Student: What chemical problem does this site pose for a binder?

Tutor: The target is a PadR N-terminal domain-containing transcription regulator from Actinomycetes. Its site sets hydrophobic and aromatic side chains on helices beside strands rich in charge, so a binder must cover greasy surface without leaving buried charges unpaired.

Student: Here is the target: MVGDMTIPLAPPSFWILTALASHRRHGYEILQVAATASDGRVSLKVPTLYAALERLEANGSIRADGEEIVNGRARRYFVITDEGAARLSEEVDSMEQAARAARAQLTTHKSAFAFTPAALA

And here is the starting nanobody: QVQLQESGGGLVQPGGSLRLSCAASGRTDDKVIMGWFRQAPGKGREFVASIFSPLGMIDYTDSVKGRFTISRDNAKNTMYLQMNNLKPEDTATYYCARDSEGKFKRGEEYFDHWGQGTQVTVSS

Predicted structure:
């Protein structure tokens, strides 16, 4: 599972790895960072976050990194692994390539549209 | 499908303590967000606390931090609110609720299963 670099990251997995790329974080921090990094476009549901964390831990992309007691309750922290960071980096490269391809096609559309008769308007 | 029943309310003097319970029955699930709200006479329901046990996620409104402790016993399908150092402004009907949206936010609109409420009165 961890070694299959050709399968795209599911959106929750992408944002979890992004949130953990720079810092050790607990679940609430991951939600906050995902929302901020996506400019408010992503609002992960907590059960979805939990399921994605379980999958990422099972495939070695993250690991548990201790607990903190807050108001009598353990708060679980996670870190990205070297394998998780490599997987995220590959996904980012793929996304950048896709964006360049789309932008090139849009530029062709704008050029064709620029020769469409604006004289009617 | 889920039935929620609060208990443990009562009359207590300022500085006193109470422990509220919220028993869940029917189709229960330990991977859900549970919360407490309260409603004073003539006011809307306000968020008190919430918990998502599997990740240890807990949120409290500012006025109860350090005085109230939310917890959940998954084996008993019961959520608790330990209320210490109670003040007259804590007087309200307390409701437990379940968050169907899963966003871990404070608004009552995110909660769709509600108990009947239990009265807490803090008075001399």
């Amino acid at each position: 599972m961890v070694g299959d670099m050709t399968i795209p990251l599911a959106p929750p997995s992408f944002w979890i790895l992004t949130a953990l790329a720079s810092h050790r974080r607990h679940g609430y921090e991951i939600l906050q960072v995902a929302a901020t990094a996506s400019d408010g476009r992503v609002s992960l549901k907590v059960p979805t976050l939990y399921a994605a964390l379980e999958r990422l831990e099972a495939n070695g992309s993250i690991r548990a990194d201790g607990e903190e007691i807050v108001n009598g309750r353990a708060r679980r922290y996670f870190v990205i692994t070297d394998e998780g960071a490599a997987r995220l980096s590959e996904e980012v490269d793929s996304m950048e390539q896709a964006a360049r391809a789309a932008r090139a096609q849009l530029t062709t559309h704008k050029s064709a549209f620029a020769f469409t008769p604006a004289a009617l308007a | 499908q889920v039935q929620l029943q609060e208990s443990g309310g009562g009359l207590v003097q300022p500085g006193g303590s109470l422990r509220l319970s919220c028993a869940a029955s029917g189709r229960t699930d330990d991977k859900v967000i549970m919360g407490w709200f309260r409603q004073a006479p003539g006011k809307g329901r306000e968020f008190v606390a919430s918990i998502f046990s599997p990740l240890g996620m807990i949120d409290y409104t500012d006025s109860v931090k350090g005085r109230f402790t939310i917890s959940r016993d998954n084996a008993k399908n019961t959520m608790y609110l330990q209320m210490n150092n109670l003040k007259p402004e804590d007087t309200a009907t307390y409701y437990c609720a379940r968050d169907s949206e899963g966003k871990f936010k404070r608004g009552e609109e995110y909660f769709d299963h509600w108990g009947q409420g239990t009265q807490v009165t803090v008075s001399s």

Tutor: We number each chain sequentially, without an antibody scheme. All structures and binding outcomes are computational estimates, and none has been measured. Each candidate is built on and compared with the template, the best design so far.

Student: Is the candidate with K31Y, F52Y and L55W predicted to be the better binder?

Tutor: No, far worse. In the template, binder K31 and F52 touch target Y50, F52 also meets V46, and L55 nestles among target L49, Y50, L53 and F78. The candidate has no reliable pose. Tryptophan may overfill that hydrophobic patch, but any of these mutations could be responsible.

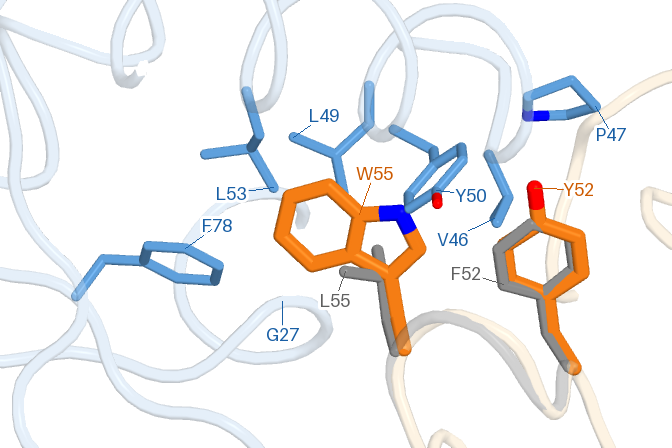
L55W and F52Y are overlaid on the template's pose near target V46, L49, Y50 and F78, with old side chains gray, new ones orange and target residues blue. Throughout, dashed lines are the polar contacts of just the one model drawn; some don't hold up in repeat predictions, and the text doesn't count them.

Student: How would you classify the predicted effect of K31W, P54I and G56L?

Tutor: Strongly detrimental. Binder K31 in CDR1 and P54 in CDR2 both rest on target Y50, while G56 only grazes the strand from R73 to R75. Losing both a rigid proline and a flexible glycine could reshape CDR2, though no dependable pose emerges to show it.

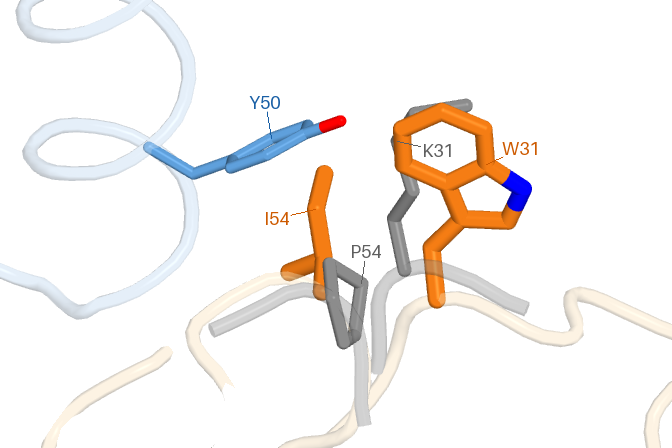
K31W and P54I are superimposed on the template's pose beside target Y50.

Student: Is the I51L, F52G, F104Y candidate expected to bind worse?

Tutor: Yes, much worse, and its placement is uncertain. Binder I51 hardly reaches target R73, but F52 and CDR3's F104 both lean on target V46. Glycine removes one ring and tyrosine adds a polar hydroxyl to the other, plausibly spoiling that nonpolar cover.

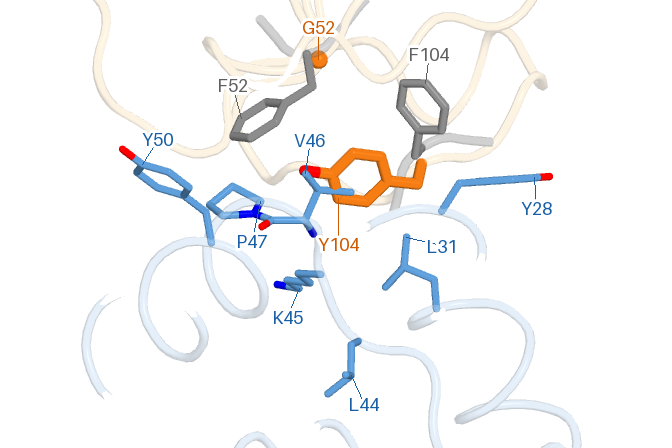
F104Y and F52G are laid onto the template's pose near target Y28, V46 and Y50.

Student: Do I58F and D59E in CDR2 give a better predicted binder?

Tutor: No, a comparable one. Binder I58 touches target R73, whereas F58 spreads across V70, R73 and R75 and makes a backbone hydrogen bond to R75. E59 reaches target Y28, where D59 has no steady contact. However, binder L55 loses target F78, perhaps offsetting the gains. The template stays.

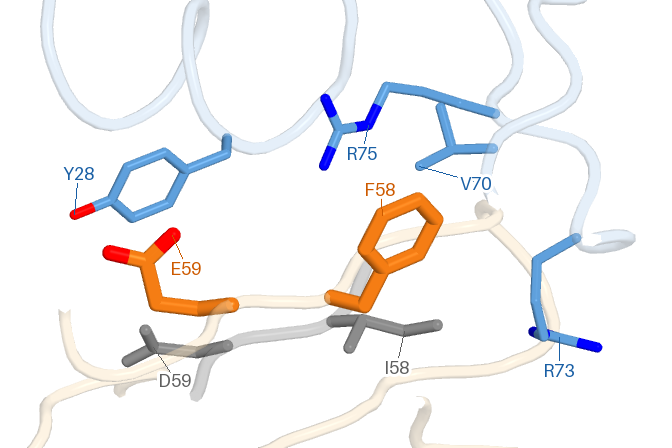
I58F and D59E appear with target Y28, V70, R73 and R75.

Student: Are F52Y and P54L together predicted to be enhancing, neutral or detrimental?

Tutor: Detrimental, by a wide margin. The original binder residues both lie against target Y50. An added hydroxyl or a loosened loop might disturb that fit, but without a trustworthy pose the contacts cannot say which.

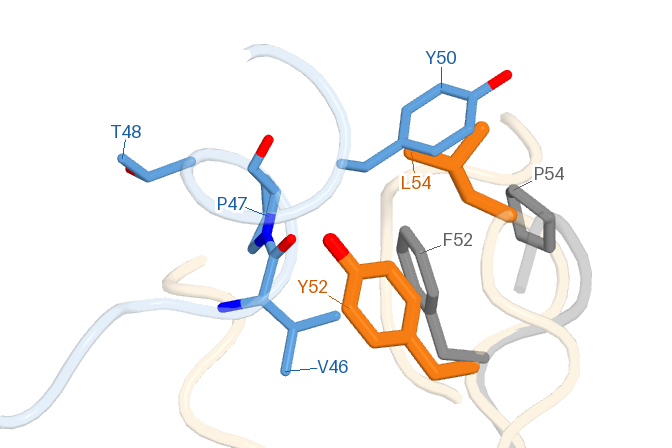
F52Y and P54L are overlaid on the template's pose near target V46 and Y50.

Student: Should we expect worse binding with I33V, I58F and K103Y?

Tutor: No, better, and this becomes the template. Binder V33 keeps the contact with target V46, and F58 again spans V70, R73 and R75. In CDR3, Y103 lies against target K45, which K103 merely brushes. Rings suit the long stems of arginine and lysine, and removing K103 may ease charge repulsion, though no mutation earns the credit alone.

Elsewhere, binder D59 gains a hydrogen bond to target Y28, M57 trades target V46 for L49, and Y60 leaves target N71.

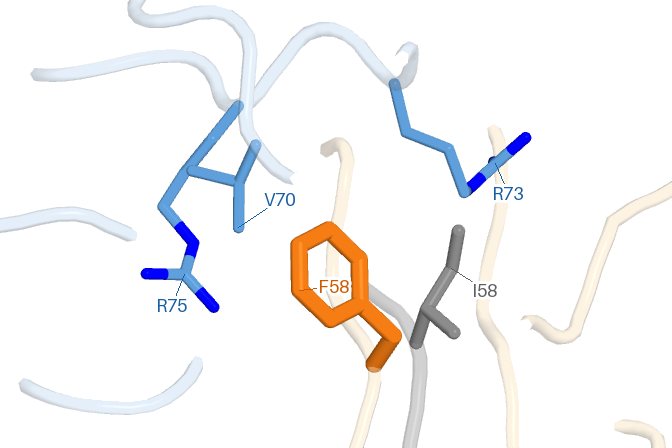
I58F is shown with target V70, R73 and R75.

Student: Is the K31H, G102D candidate predicted to improve on that?

Tutor: No, it falls far behind, with no convincing pose. Besides altering binder K31, it replaces CDR3's G102, whose backbone hydrogen-bonds to the backbone of target V46. So close an approach may leave little room for a side chain, especially a charged one.

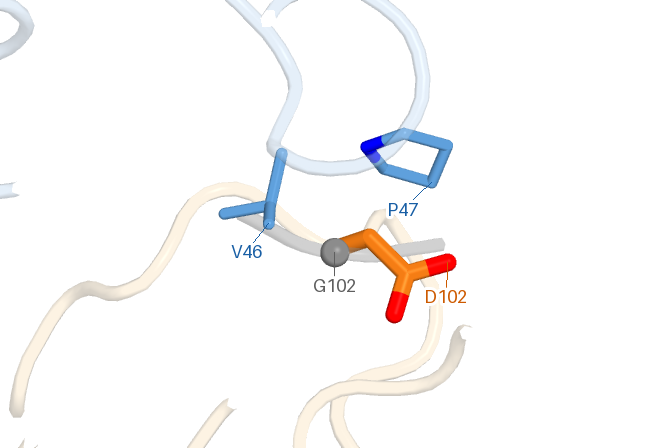
G102D is shown beside target V46 and P47.

Student: How do the predictions classify I51D, L55V and G102F?

Tutor: As severely detrimental. In this template, binder I51 touches target R73, and L55 reaches L49, Y50 and L53. Valine may fall short of that patch, while phenylalanine could crowd the backbone bond at binder position 102. With the pose unresolved, both remain guesses.

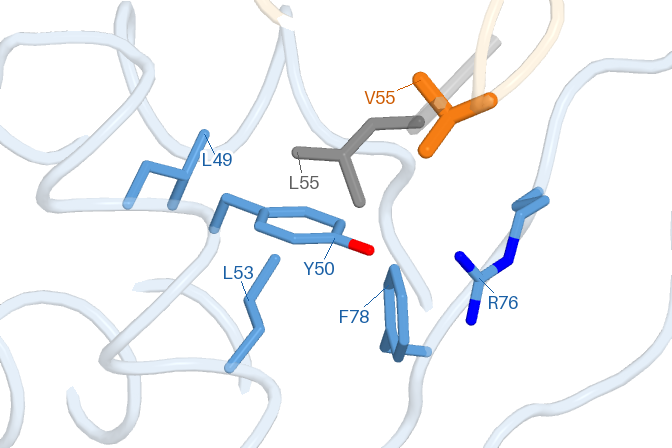
L55V is superimposed on the template's pose near target L49, Y50 and L53.

Student: Will V33Q, E101M and F104L weaken predicted binding?

Tutor: Yes, greatly, and no credible pose remains. Binder V33 touches target V46, E101 forms a salt bridge with K45, and F104 covers Y28, L31 and V46. The mutations put a polar group by a greasy surface, remove a charge partner and shrink a hydrophobic contact. Each could hurt.

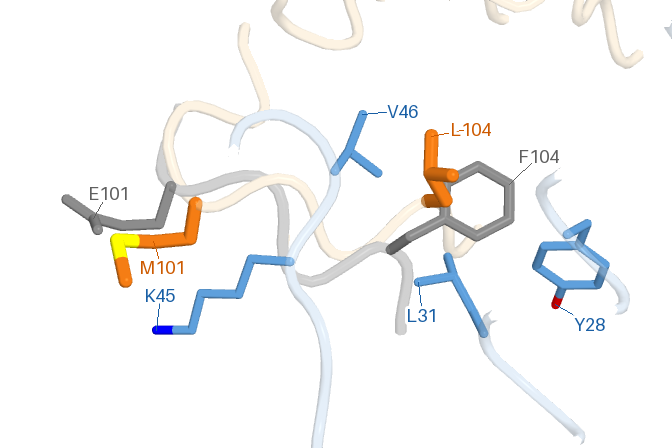
F104L and E101M appear with target Y28, L31, K45 and V46.

Student: Is the F52L, E101L candidate the better binder in the models?

Tutor: No, far worse. Leucine cannot reproduce binder E101's salt bridge to target K45, and it lacks the flat face that F52 presents to target V46. The pose is too uncertain to separate these effects.

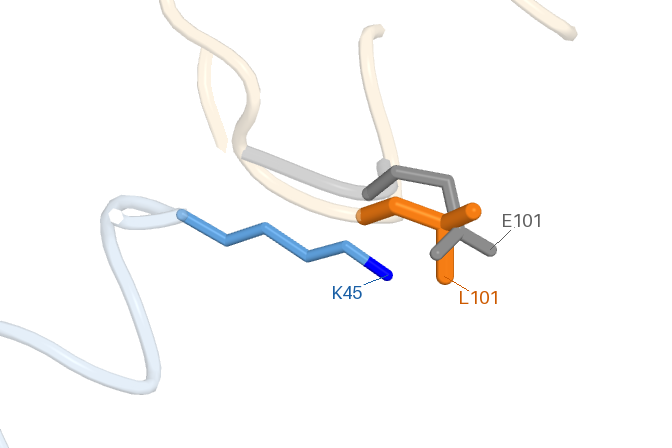
E101L is shown next to target K45.

Student: What class of effect is expected from G56H, G102Y and Y103N?

Tutor: A heavily detrimental one, without a settled pose. Binder G56 skims target A74 and R75, G102 bonds to V46, and Y103 rests on K45. Every replacement of G102 has now accompanied a large drop, suggesting a need for glycine, although other mutations always come along.

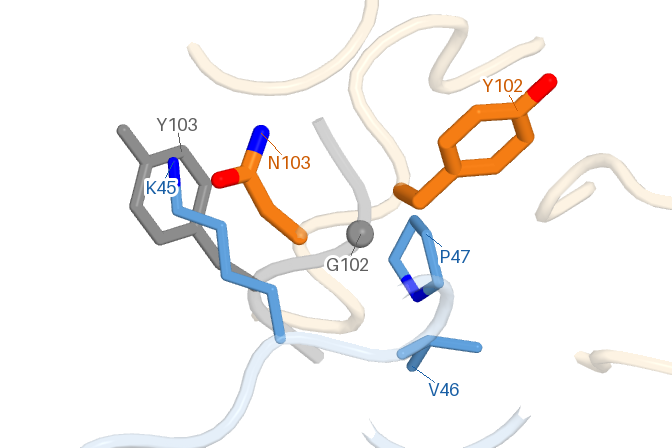
G102Y and Y103N appear near target K45, V46 and P47.

Student: Is the M57Y, K105S candidate expected to bind worse?

Tutor: Yes, far worse, and it cannot be placed reliably. Binder M57 fits among target G27, Y28, L31 and L49, where a rigid ring may not follow methionine's flexible path. Serine may also be too short to keep binder K105's hydrogen bond to target S43.

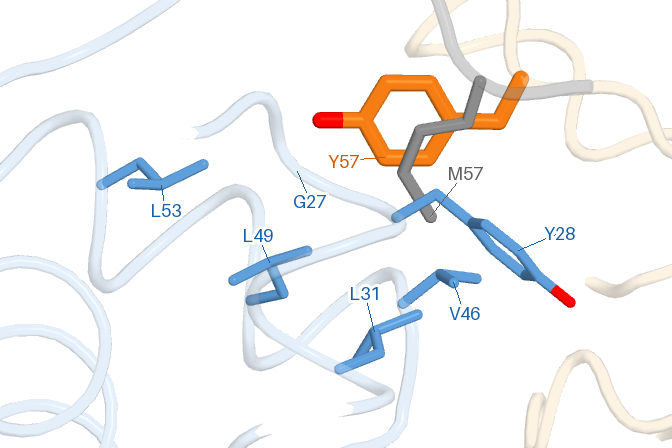
M57Y is shown among target G27, Y28, L31 and L49.

Student: Do I51Q and G56R make a better predicted binder?

Tutor: Yes, and they join the template. Where binder G56 only skims the strand, R56 forms a salt bridge with target E67 and lies along A74 and R76. Q51 touches target R73 more lightly than I51 does, and binder F58 gains a backbone hydrogen bond to target R75.

Arginine's reach and charge offer a likely explanation, though it is not tested alone. The earlier candidates with leucine or histidine at 56 therefore do not mean that this position needs glycine.

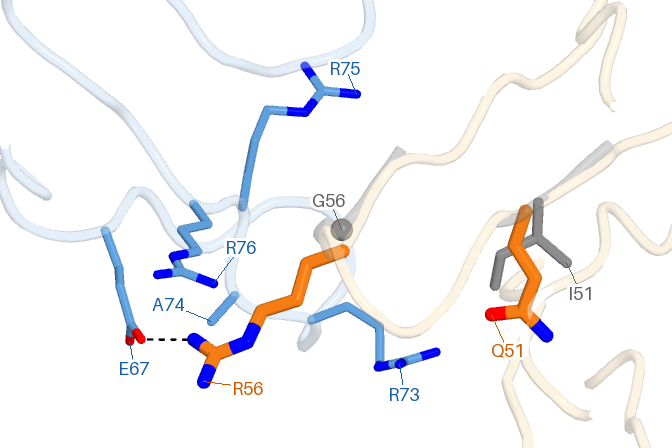
G56R and I51Q appear with target E67, R73, A74 and R76.

Student: How would you classify F52V with Y103K for predicted affinity?

Tutor: Detrimental. Binder F52 contacts target V46 and Y50, and Y103 contacts K45, but neither replacement keeps a steady contact. The nanobody adopts a different pose, so the rings may help hold its orientation.

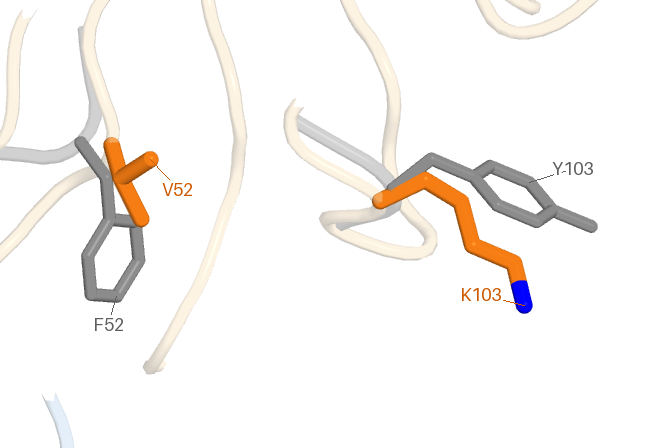
F52V and Y103K are shown with the old binder laid onto the new pose, where no target residue is near enough to draw.

Student: Are M57Y and F58I expected to make binding worse?

Tutor: Yes, dramatically, with no dependable pose. Binder F58 covers target V70, R73 and R75, but earlier designs dock with isoleucine there. That casts more suspicion on tyrosine at 57, which again accompanies a large drop and may crowd the space by target G27 and L49.

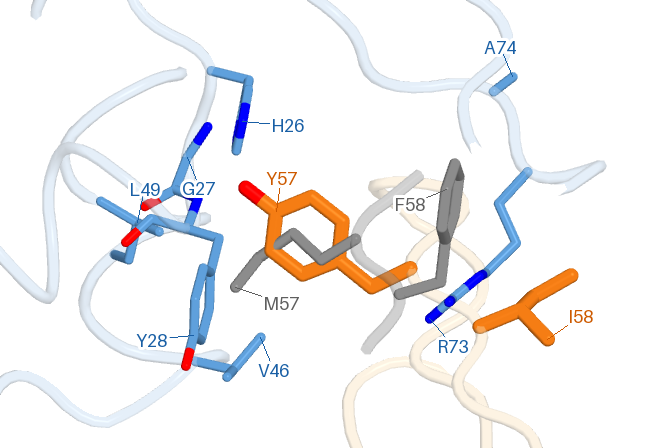
M57Y and F58I appear near target G27, Y28, L49 and R73.

Student: Is the D59E, R106P candidate predicted to be the better binder?

Tutor: Yes, so both mutations are kept. Binder E59 gives up D59's hydrogen bond to target Y28 but still lies against it, and forms a salt bridge with target R75, presumably through its extra length. Binder M57 loses target L31.

Neither arginine nor proline at 106 touches the target steadily, so contacts cannot explain any contribution from that CDR3 position. D59E also appears in the earlier neutral candidate, without this bridge, so any benefit may depend on context.

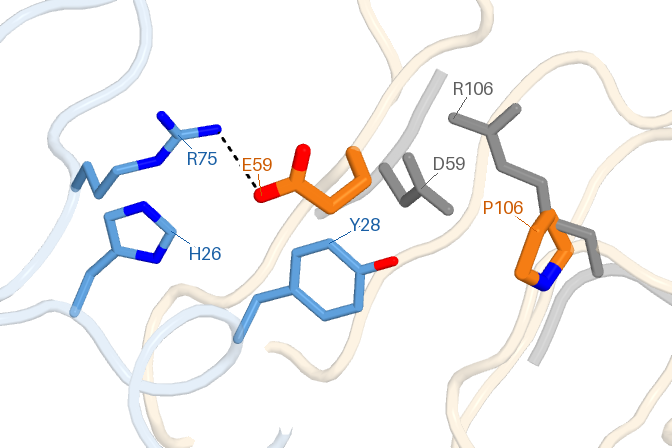
D59E and R106P are shown with target H26, Y28 and R75.

Student: Which design comes out best overall?

Tutor: This last template, carrying I33V, I51Q, G56R, I58F, D59E, K103Y and R106P. It is predicted to bind far better than the start, with a confidently modelled interface: QVQLQESGGGLVQPGGSLRLSCAASGRTDDKVVMGWFRQAPGKGREFVASQFSPLRMFEYTDSVKGRFTISRDNAKNTMYLQMNNLKPEDTATYYCARDSEGYFKPGEEYFDHWGQGTQVTVSS

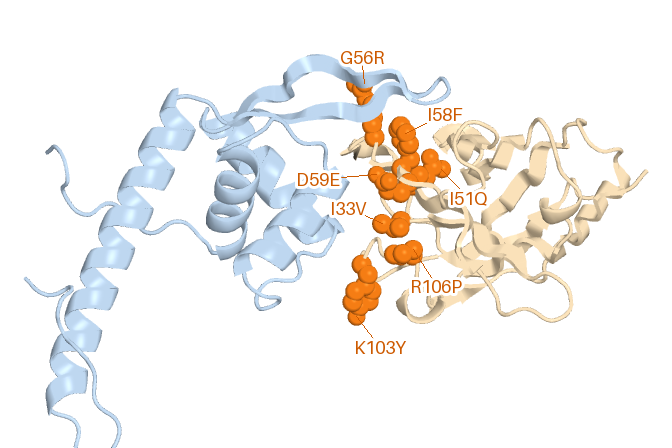
The whole final complex shows the target in pale blue and the binder in pale orange, with side chains that differ from the start as orange spheres.

Student: So what does this target want from a binder?

Tutor: On the helices, the predictions favor a snug, largely nonpolar fit. Binder F52 and F104 put rings against target V46, assisted by the small V33. P54, L55 and K31 meet target Y50, flexible M57 fits by G27 and L49, and G102 allows backbone pairing with V46.

Around that core, they favor matched charges and rings laid along basic side chains: binder R56 with target E67, E59 with R75, E101 and Y103 with K45, and F58 over R73 and R75. In the final model, binder Q51 hydrogen-bonds to target R73, and framework residues 68 to 70 add hydrogen bonds to target N71 and R73.

They argue against replacing F52 or G102, resizing L55, putting tyrosine at 57, or removing E101's charge. Since mutations always come in groups, those cautions are inferences, but the pattern favors preserving the hydrophobic core and adding complementary contacts at its charged rim.